Client: The target is a YHS domain-containing protein from the PVC group: MKKRLLIGMMMIAATAVFAEPQTTCPVMKGNKVNPKLYVDADGYRIYVCCGGCKKTIKADPKKYIEQMKAEGVELEKAPETKGDNTSAEKE

The starting antibody Fv, numbered sequentially along each chain, is: VH: DVKLQESGGGLVQPGGSLKLSCAASGFTFSSYPMSWVRQTPEKRLEWVAYINHGGTVTYYPDTVKGRFTISRDNAKNTLYLQMNSLKEDTAMYYCAREILTPQGLYVMDVWGAGTTVTVSS VL: DIQMTQSPSSLSASLGGKVTITCKASQDLMRLLAWYQHKPGKGPRLLIHYASTLQPGIPSRFSGSGSGRDYSFSISNLEPEDIATYYCLQYFNDDTFGGGTKLEIK

Backbone model:
Amino acid sequence: MKKRLLIGMMMIAATAVFAEPQTTCPVMKGNKVNPKLYVDADGYRIYVCCGGCKKTIKADPKKYIEQMKAEGVELEKAPETKGDNTSAEKE
Amino acid sequence: DVKLQESGGGLVQPGGSLKLSCAASGFTFSSYPMSWVRQTPEKRLEWVAYINHGGTVTYYPDTVKGRFTISRDNAKNTLYLQMNSLKEDTAMYYCAREILTPQGLYVMDVWGAGTTVTVSS
Amino acid sequence: DIQMTQSPSSLSASLGGKVTITCKASQDLMRLLAWYQHKPGKGPRLLIHYASTLQPGIPSRFSGSGSGRDYSFSISNLEPEDIATYYCLQYFNDDTFGGGTKLEIK
Repeated sequence: MKKRLLIGMMMIAATAVFAEPQTTCPVMKGNKVNPKLYVDADGYRIYVCCGGCKKTIKADPKKYIEQMKAEGVELEKAPETKGDNTSAEKE
Repeated sequence: DVKLQESGGGLVQPGGSLKLSCAASGFTFSSYPMSWVRQTPEKRLEWVAYINHGGTVTYYPDTVKGRFTISRDNAKNTLYLQMNSLKEDTAMYYCAREILTPQGLYVMDVWGAGTTVTVSS
Repeated sequence: DIQMTQSPSSLSASLGGKVTITCKASQDLMRLLAWYQHKPGKGPRLLIHYASTLQPGIPSRFSGSGSGRDYSFSISNLEPEDIATYYCLQYFNDDTFGGGTKLEIK
């Protein structure tokens, strides 16, 4: 019965892939994200718990992206820049 | 001693322009975000601009957005506020240093003594 | 916009006494609230951040408390140097100050 080896190879690949969606703020650790509050930076959408946290993320986006990846967070890709309205008219 | 000193205030006509400066000393200026805050004649404090340490990120309230521009020259340890299309902008203008708290948020810790801007015909 | 309601607008108290100033926010601030002292001819001085954390060098007779939308600031054992206007600041979102409280001694 050699079919066991194929299943084992599939299961090994499946167990290597799981990362967790973002649920907490990388700035105020332990706080749940607000799905309406985020920063798009370096191709990723980074959720936060408060408006002031956006300042912190934007000061060093790479730091927080690397931190979240190291913690096993599956980062959401930012949409393409079409319709980007982080313009001066809104905060 | 951490010190901030504003300059460039004065009398200006409605619709005019003025550029404020803030000279920093006693700390590594390029490591800190900075803000401008004004005090109106009614004694209300109003934040008007924020800039990160590298000068790449700025924020403004709607009241000044599009009219005011914050900038910095880290080589000269100087913060600037370019104010255009002046109208209800009479106030004492303060620059302030932003410091990162343990919660990961910024708060203004050191302020200058201010410079007065008067918009009058 | 976060609305900050600071009370009272002015008060008078005796040396050695205690005063309490309040700020109410239009929404939960997660304790991201600071207290400033402002004297004429000077820039504001940061006293307290995160609702209750004293800045280094600030005397322990200054205190802050609160959570959610409701915050308090107190000065005990009042001294003449405490004559000033006091402001709360929320930094949960774009900074918004309370209206100020002018403190006089006597």

Consultant: All structures and binding effects here come from computed models of the complex, not from measurements.

Client: Does VH Y59K leave affinity intact?

Consultant: Predicted affinity actually increases, so the substitution stays. In CDR-H2, Tyr59 lies against target Lys55 and Lys58 and hydrogen-bonds to the latter, whereas the new lysine only grazes target Glu91. The benefit may be indirect: VH Glu98 gains a salt bridge to target Lys55, and VL Met30 meets target Cys49.

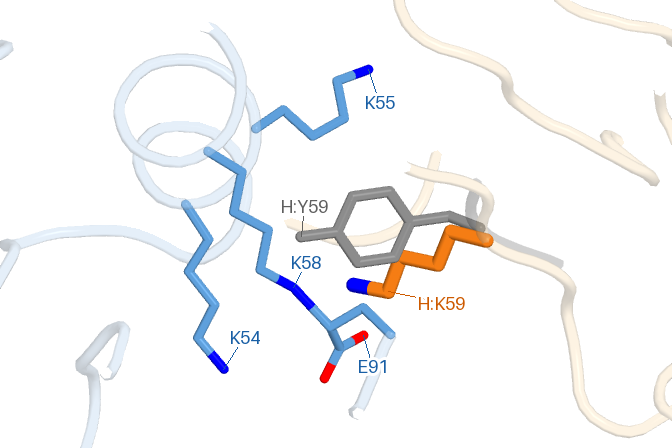
VH Y59K is shown with the old side chain gray, the new one orange, and target residues including Lys55, Lys58 and Glu91 blue. Dashes in these pictures mark polar contacts in a single prediction; the text counts only contacts that most of the models share.

Client: What does VH K59Y/I99R do to binding?

Consultant: Modelled binding weakens, so VH Lys59 remains. The restored tyrosine only brushes target Lys55 and Lys58, and the VH Glu98 salt bridge disappears. Position 99 in CDR-H3 makes no steady contact as either residue, and its share of the loss is unknown.

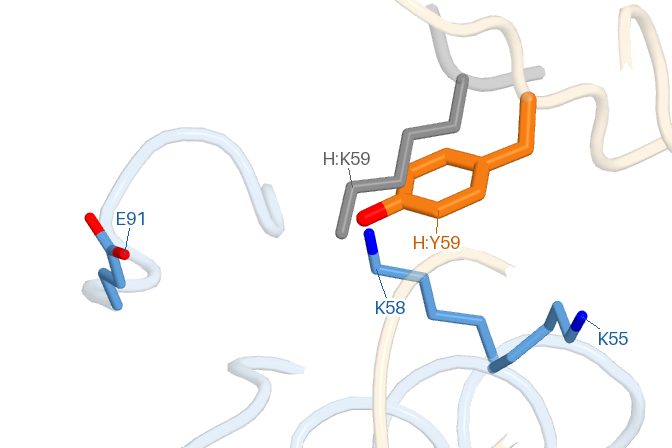
VH K59Y is shown with target Lys55, Lys58 and Glu91.

Client: Is the candidate with VH Q at position 59 and a VL tryptophan, VH K59Q/VL F92W, tighter or looser than the best design so far?

Consultant: Tighter, by prediction, and both carry forward. In CDR-L3, Trp92 keeps the contact with target Cys50 and the backbone hydrogen bonds to Gly51 and Gly52, while its larger ring also reaches Leu37. VH Gln59 rests against target Lys55, and VL Met30 adds target Met28 and Asn31. The extra packing may outweigh losing the VH Glu98 salt bridge, though neither substitution can be credited alone.

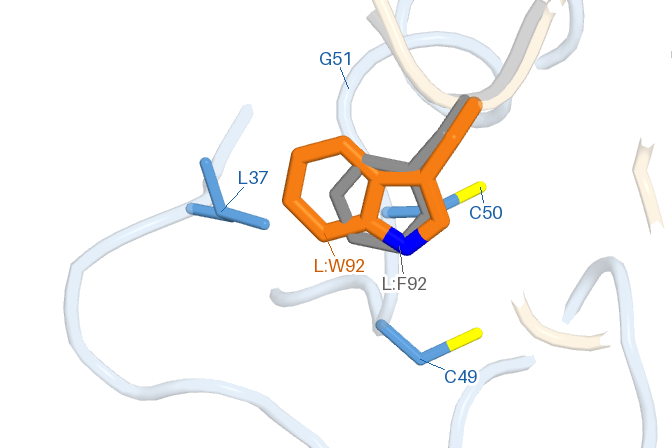
VL F92W is shown with target Leu37, Cys49, Cys50 and Gly51.

Client: VL W92L/N93S: good idea or bad?

Consultant: Bad in the model, where binding drops sharply. The smaller VL Leu92 loses target Leu37 and the hydrogen bond to Gly51, and VL Ser93 only skims the glycine that asparagine sits against. VH Gln59 and VL Met30 also lose contacts, suggesting that CDR-L3 helps seat the wider interface.

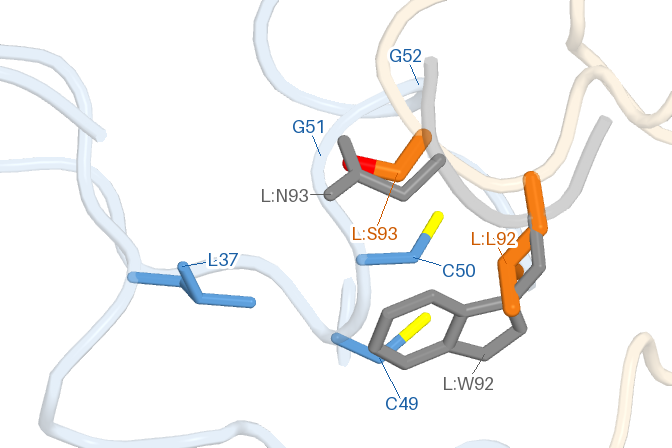
VL W92L/N93S is shown with target Leu37, Cys50, Gly51 and Gly52.

Client: Does VL L32T/Y91W retain less affinity than the best design so far?

Consultant: Yes, far less is predicted. Leu32 in CDR-L1 covers target Met28 and Cys50, but the shorter, more polar threonine makes no lasting contact. VL Trp91 gains a backbone hydrogen bond to target Gly52, which tyrosine hardly touches, and the VH Glu98 salt bridge returns. These gains apparently cannot replace the lost nonpolar packing.

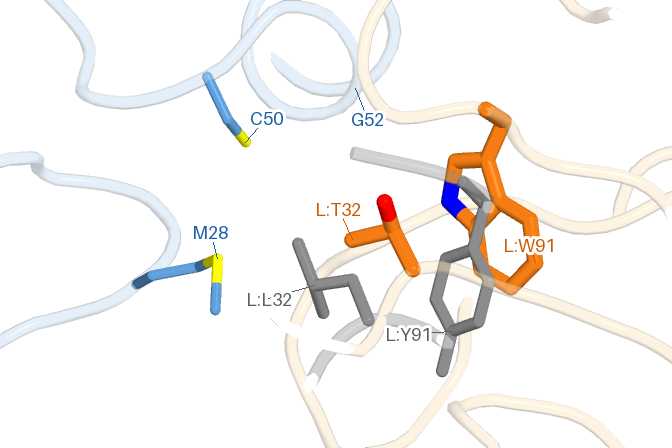
VL L32T/Y91W is shown with target Met28, Cys50 and Gly52.

Client: Is VH T56L/G104I likely to reinforce the interaction?

Consultant: No, it is expected to undermine it badly. VH Leu56 grazes target Ser87 from a previously unengaged position. In CDR-H3, Ile104 keeps glycine's backbone hydrogen bond to target Thr56 and adds contact with Val27. CDR-H2 gains hydrogen bonds, but VL Met30 leaves target Met28 and Asn31, and VH Gln59 leaves target Lys55. Replacing glycine may strain the loop; the contacts alone don't explain so large a drop.

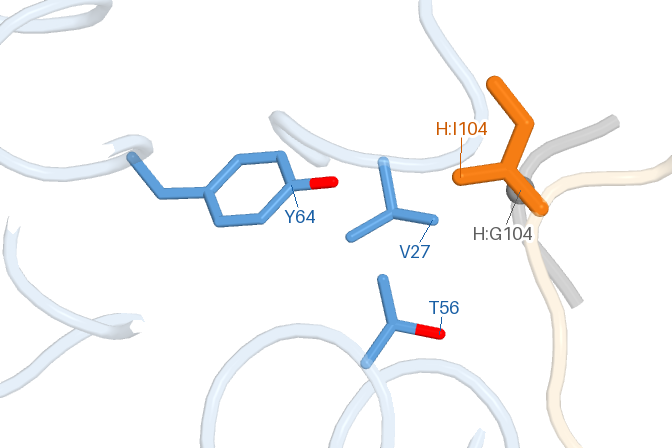
VH G104I is shown with target Val27, Thr56 and Tyr64.

Client: Does affinity survive VL N93D/D95K intact?

Consultant: No, computed affinity falls. VL Asp93 lacks asparagine's close fit against target Gly51. VL Asp95 lies at the edge of target Lys55, so lysine there brings two positive charges together, and repulsion plausibly contributes.

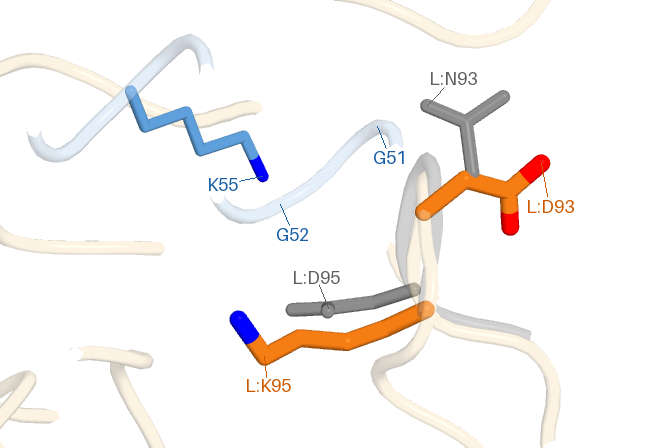
VL N93D/D95K is shown with target Gly51, Gly52 and Lys55.

Client: What consequence does VH N52L/V57T have?

Consultant: Predicted binding becomes much stronger, making this the best design so far. In CDR-H2, Asn52 scarcely reaches target Lys58, whereas leucine nestles against Lys55, Lys58 and Ala59. Lysine's long carbon stem and alanine's methyl group probably suit a nonpolar partner. VH Thr57 touches target Lys58 less than valine does. Meanwhile, VH His53 hydrogen-bonds to the backbone of target Ala59, VH Tyr106 meets that alanine, and VH Glu98 regains its salt bridge. The contacts point to the leucine, but no candidate isolates it.

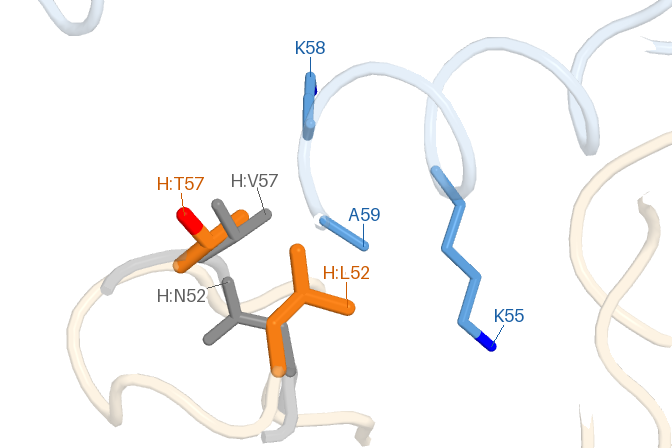
VH N52L/V57T is shown with target Lys55, Lys58 and Ala59.

Client: Does VH Y106L/VL N93S bind more tightly or more loosely?

Consultant: Neither; modelled affinity is about the same, and the pair is not adopted. VH Leu106 keeps tyrosine's contact with target Lys55 but loses Ala59, while VL Ser93 loosens against target Gly51. This tolerance suggests that VL W92L drives the earlier loss with W92L/N93S.

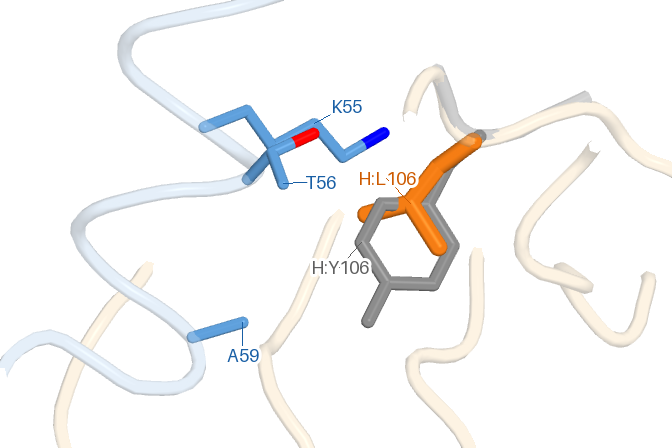
VH Y106L is shown with target Lys55, Thr56 and Ala59.

Client: Is VH T57F/L105D a good or bad idea?

Consultant: Bad, with a steep predicted loss. VH Thr57 is only marginally engaged, but Leu105 in CDR-H3 fits among target Met28, Cys50, Gly52 and Cys53. Burying a charge in that nonpolar patch is probably costly. No reliable bound arrangement emerges, so the new contacts are unknown.

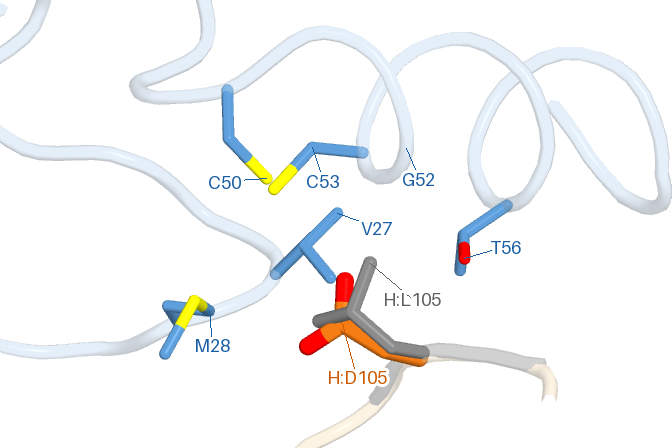
VH L105D is overlaid on the earlier design's pose, with target Met28, Cys50, Gly52 and Cys53.

Client: Does VH Y50H/VL M30P hold less affinity than the best design so far?

Consultant: Yes, much less in the model. VH His50 still lies against target Lys55, as tyrosine does. VL Pro30, however, gives up methionine's contact with target Asn31 and hardly reaches Met28, while CDR-L3 loses packing against target Leu37 and Gly51. Short, rigid proline seems the likelier cause.

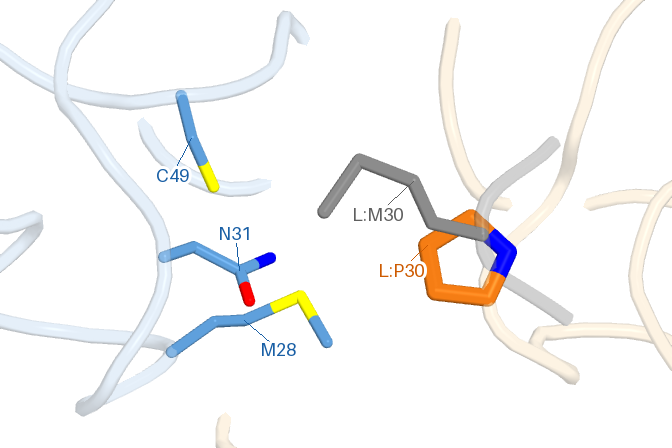
VL M30P is shown with target Met28, Asn31 and Cys49.

Client: Would VL M30D alone reinforce the interaction?

Consultant: No, it is predicted to weaken it greatly. Aspartate holds neither target Met28 nor Asn31, and the binder shifts, separating VH Leu52 from target Lys55 and VH His53 from target Ala59. Together with the proline result, this suggests the position needs a long, nonpolar side chain.

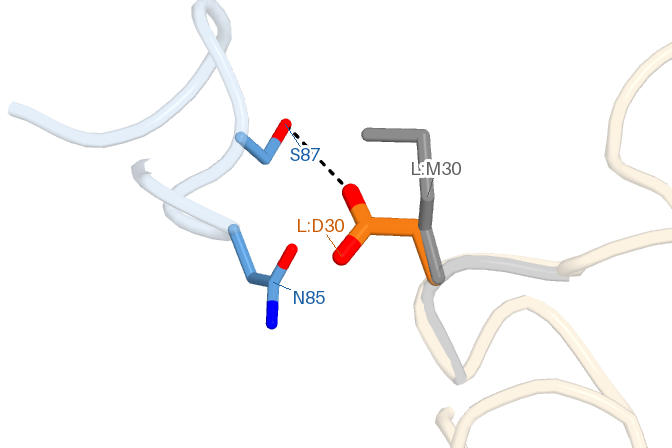
VL M30D is shown with the old binder overlaid on the new pose, beside target Asn85 and Ser87.

Client: Does VH L105G/VL L32F preserve affinity?

Consultant: No, expected affinity plunges. Glycine removes the side chain that fills the patch around target Met28 and Cys50, and phenylalanine enlarges another partner of Met28. An empty pocket or crowding could each hurt, but the modelled placement is too uncertain to say.

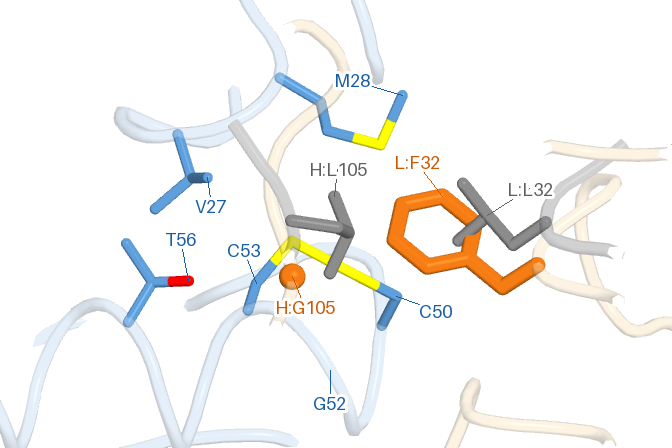
VH L105G/VL L32F is shown with target Met28, Cys50, Gly52 and Cys53.

Client: How does VL L32Y affect binding?

Consultant: Computed binding becomes far weaker. Like leucine, tyrosine contacts target Met28, but VL Met30 loses that residue and Asn31, and VL Trp92 trades target Leu37 for Met28. The bulky ring seems to displace its neighbours.

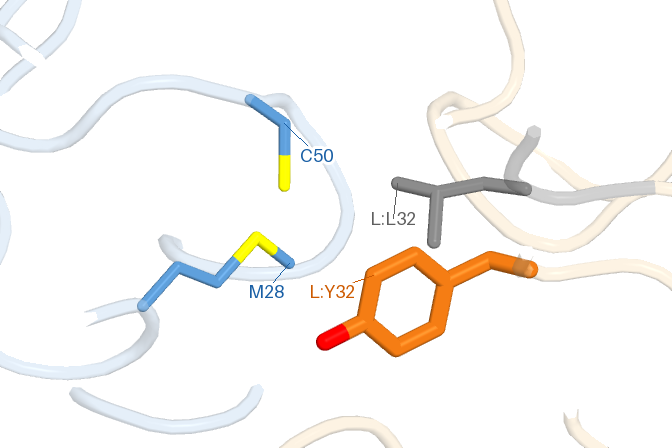
VL L32Y is shown with target Met28 and Cys50.

Client: Is the VH Q59Y candidate tighter or looser than the best design so far?

Consultant: Looser, by prediction. VH Gln59 has no steady contact by now, while tyrosine reaches target Lys55, as does a new salt bridge from VL Asp94. Yet VH Leu52 and Glu98 both lose that lysine, and VH His53 loses its hydrogen bond. Tyrosine may compete with better partners, consistent with the earlier candidates at this position.

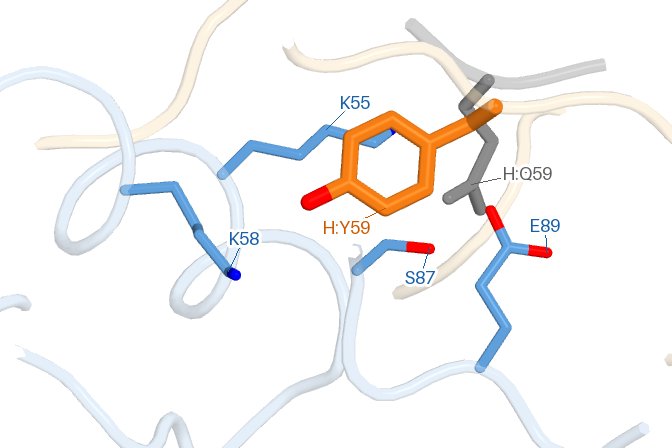
VH Q59Y is shown with target Lys55, Lys58, Ser87 and Glu89.

Client: Which design is best overall?

Consultant: The one carrying VH N52L/V57T/Y59Q and VL F92W, which has a confidently modelled interface and is predicted to bind far better than the start: VH: DVKLQESGGGLVQPGGSLKLSCAASGFTFSSYPMSWVRQTPEKRLEWVAYILHGGTTTQYPDTVKGRFTISRDNAKNTLYLQMNSLKEDTAMYYCAREILTPQGLYVMDVWGAGTTVTVSS VL: DIQMTQSPSSLSASLGGKVTITCKASQDLMRLLAWYQHKPGKGPRLLIHYASTLQPGIPSRFSGSGSGRDYSFSISNLEPEDIATYYCLQYWNDDTFGGGTKLEIK

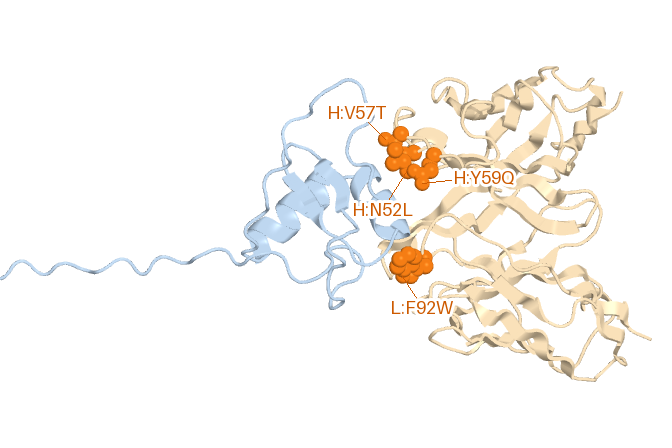
The whole final complex is shown with the target pale blue, the binder pale orange and the side chains that differ from the start as orange spheres.

Client: What does this target want from a binder?

Consultant: Around target Met28 and Cys50, the predictions favor well-fitted nonpolar side chains: leucine at VH 105 and VL 32, methionine at VL 30, and tryptophan at VL 92, reaching target Leu37. Backbone hydrogen bonds join VL Trp92 to target Gly51 and Gly52, and VH Gly104 to target Thr56.

Along the target helix bearing Lys55, Lys58 and Ala59, they favor leucine at VH 52, supported by VH Tyr50, His53 and the negatively charged Glu98. VH 106 and VL 93 tolerate some change.

They disfavor aspartate at VL 30 and tyrosine at VL 32 or VH 59. From paired substitutions, and so less certainly, they also disfavor charging or removing the VH 105 side chain, adding bulk at VH 104, shrinking VL 30, 32 or 92, and placing a positive charge at VL 95.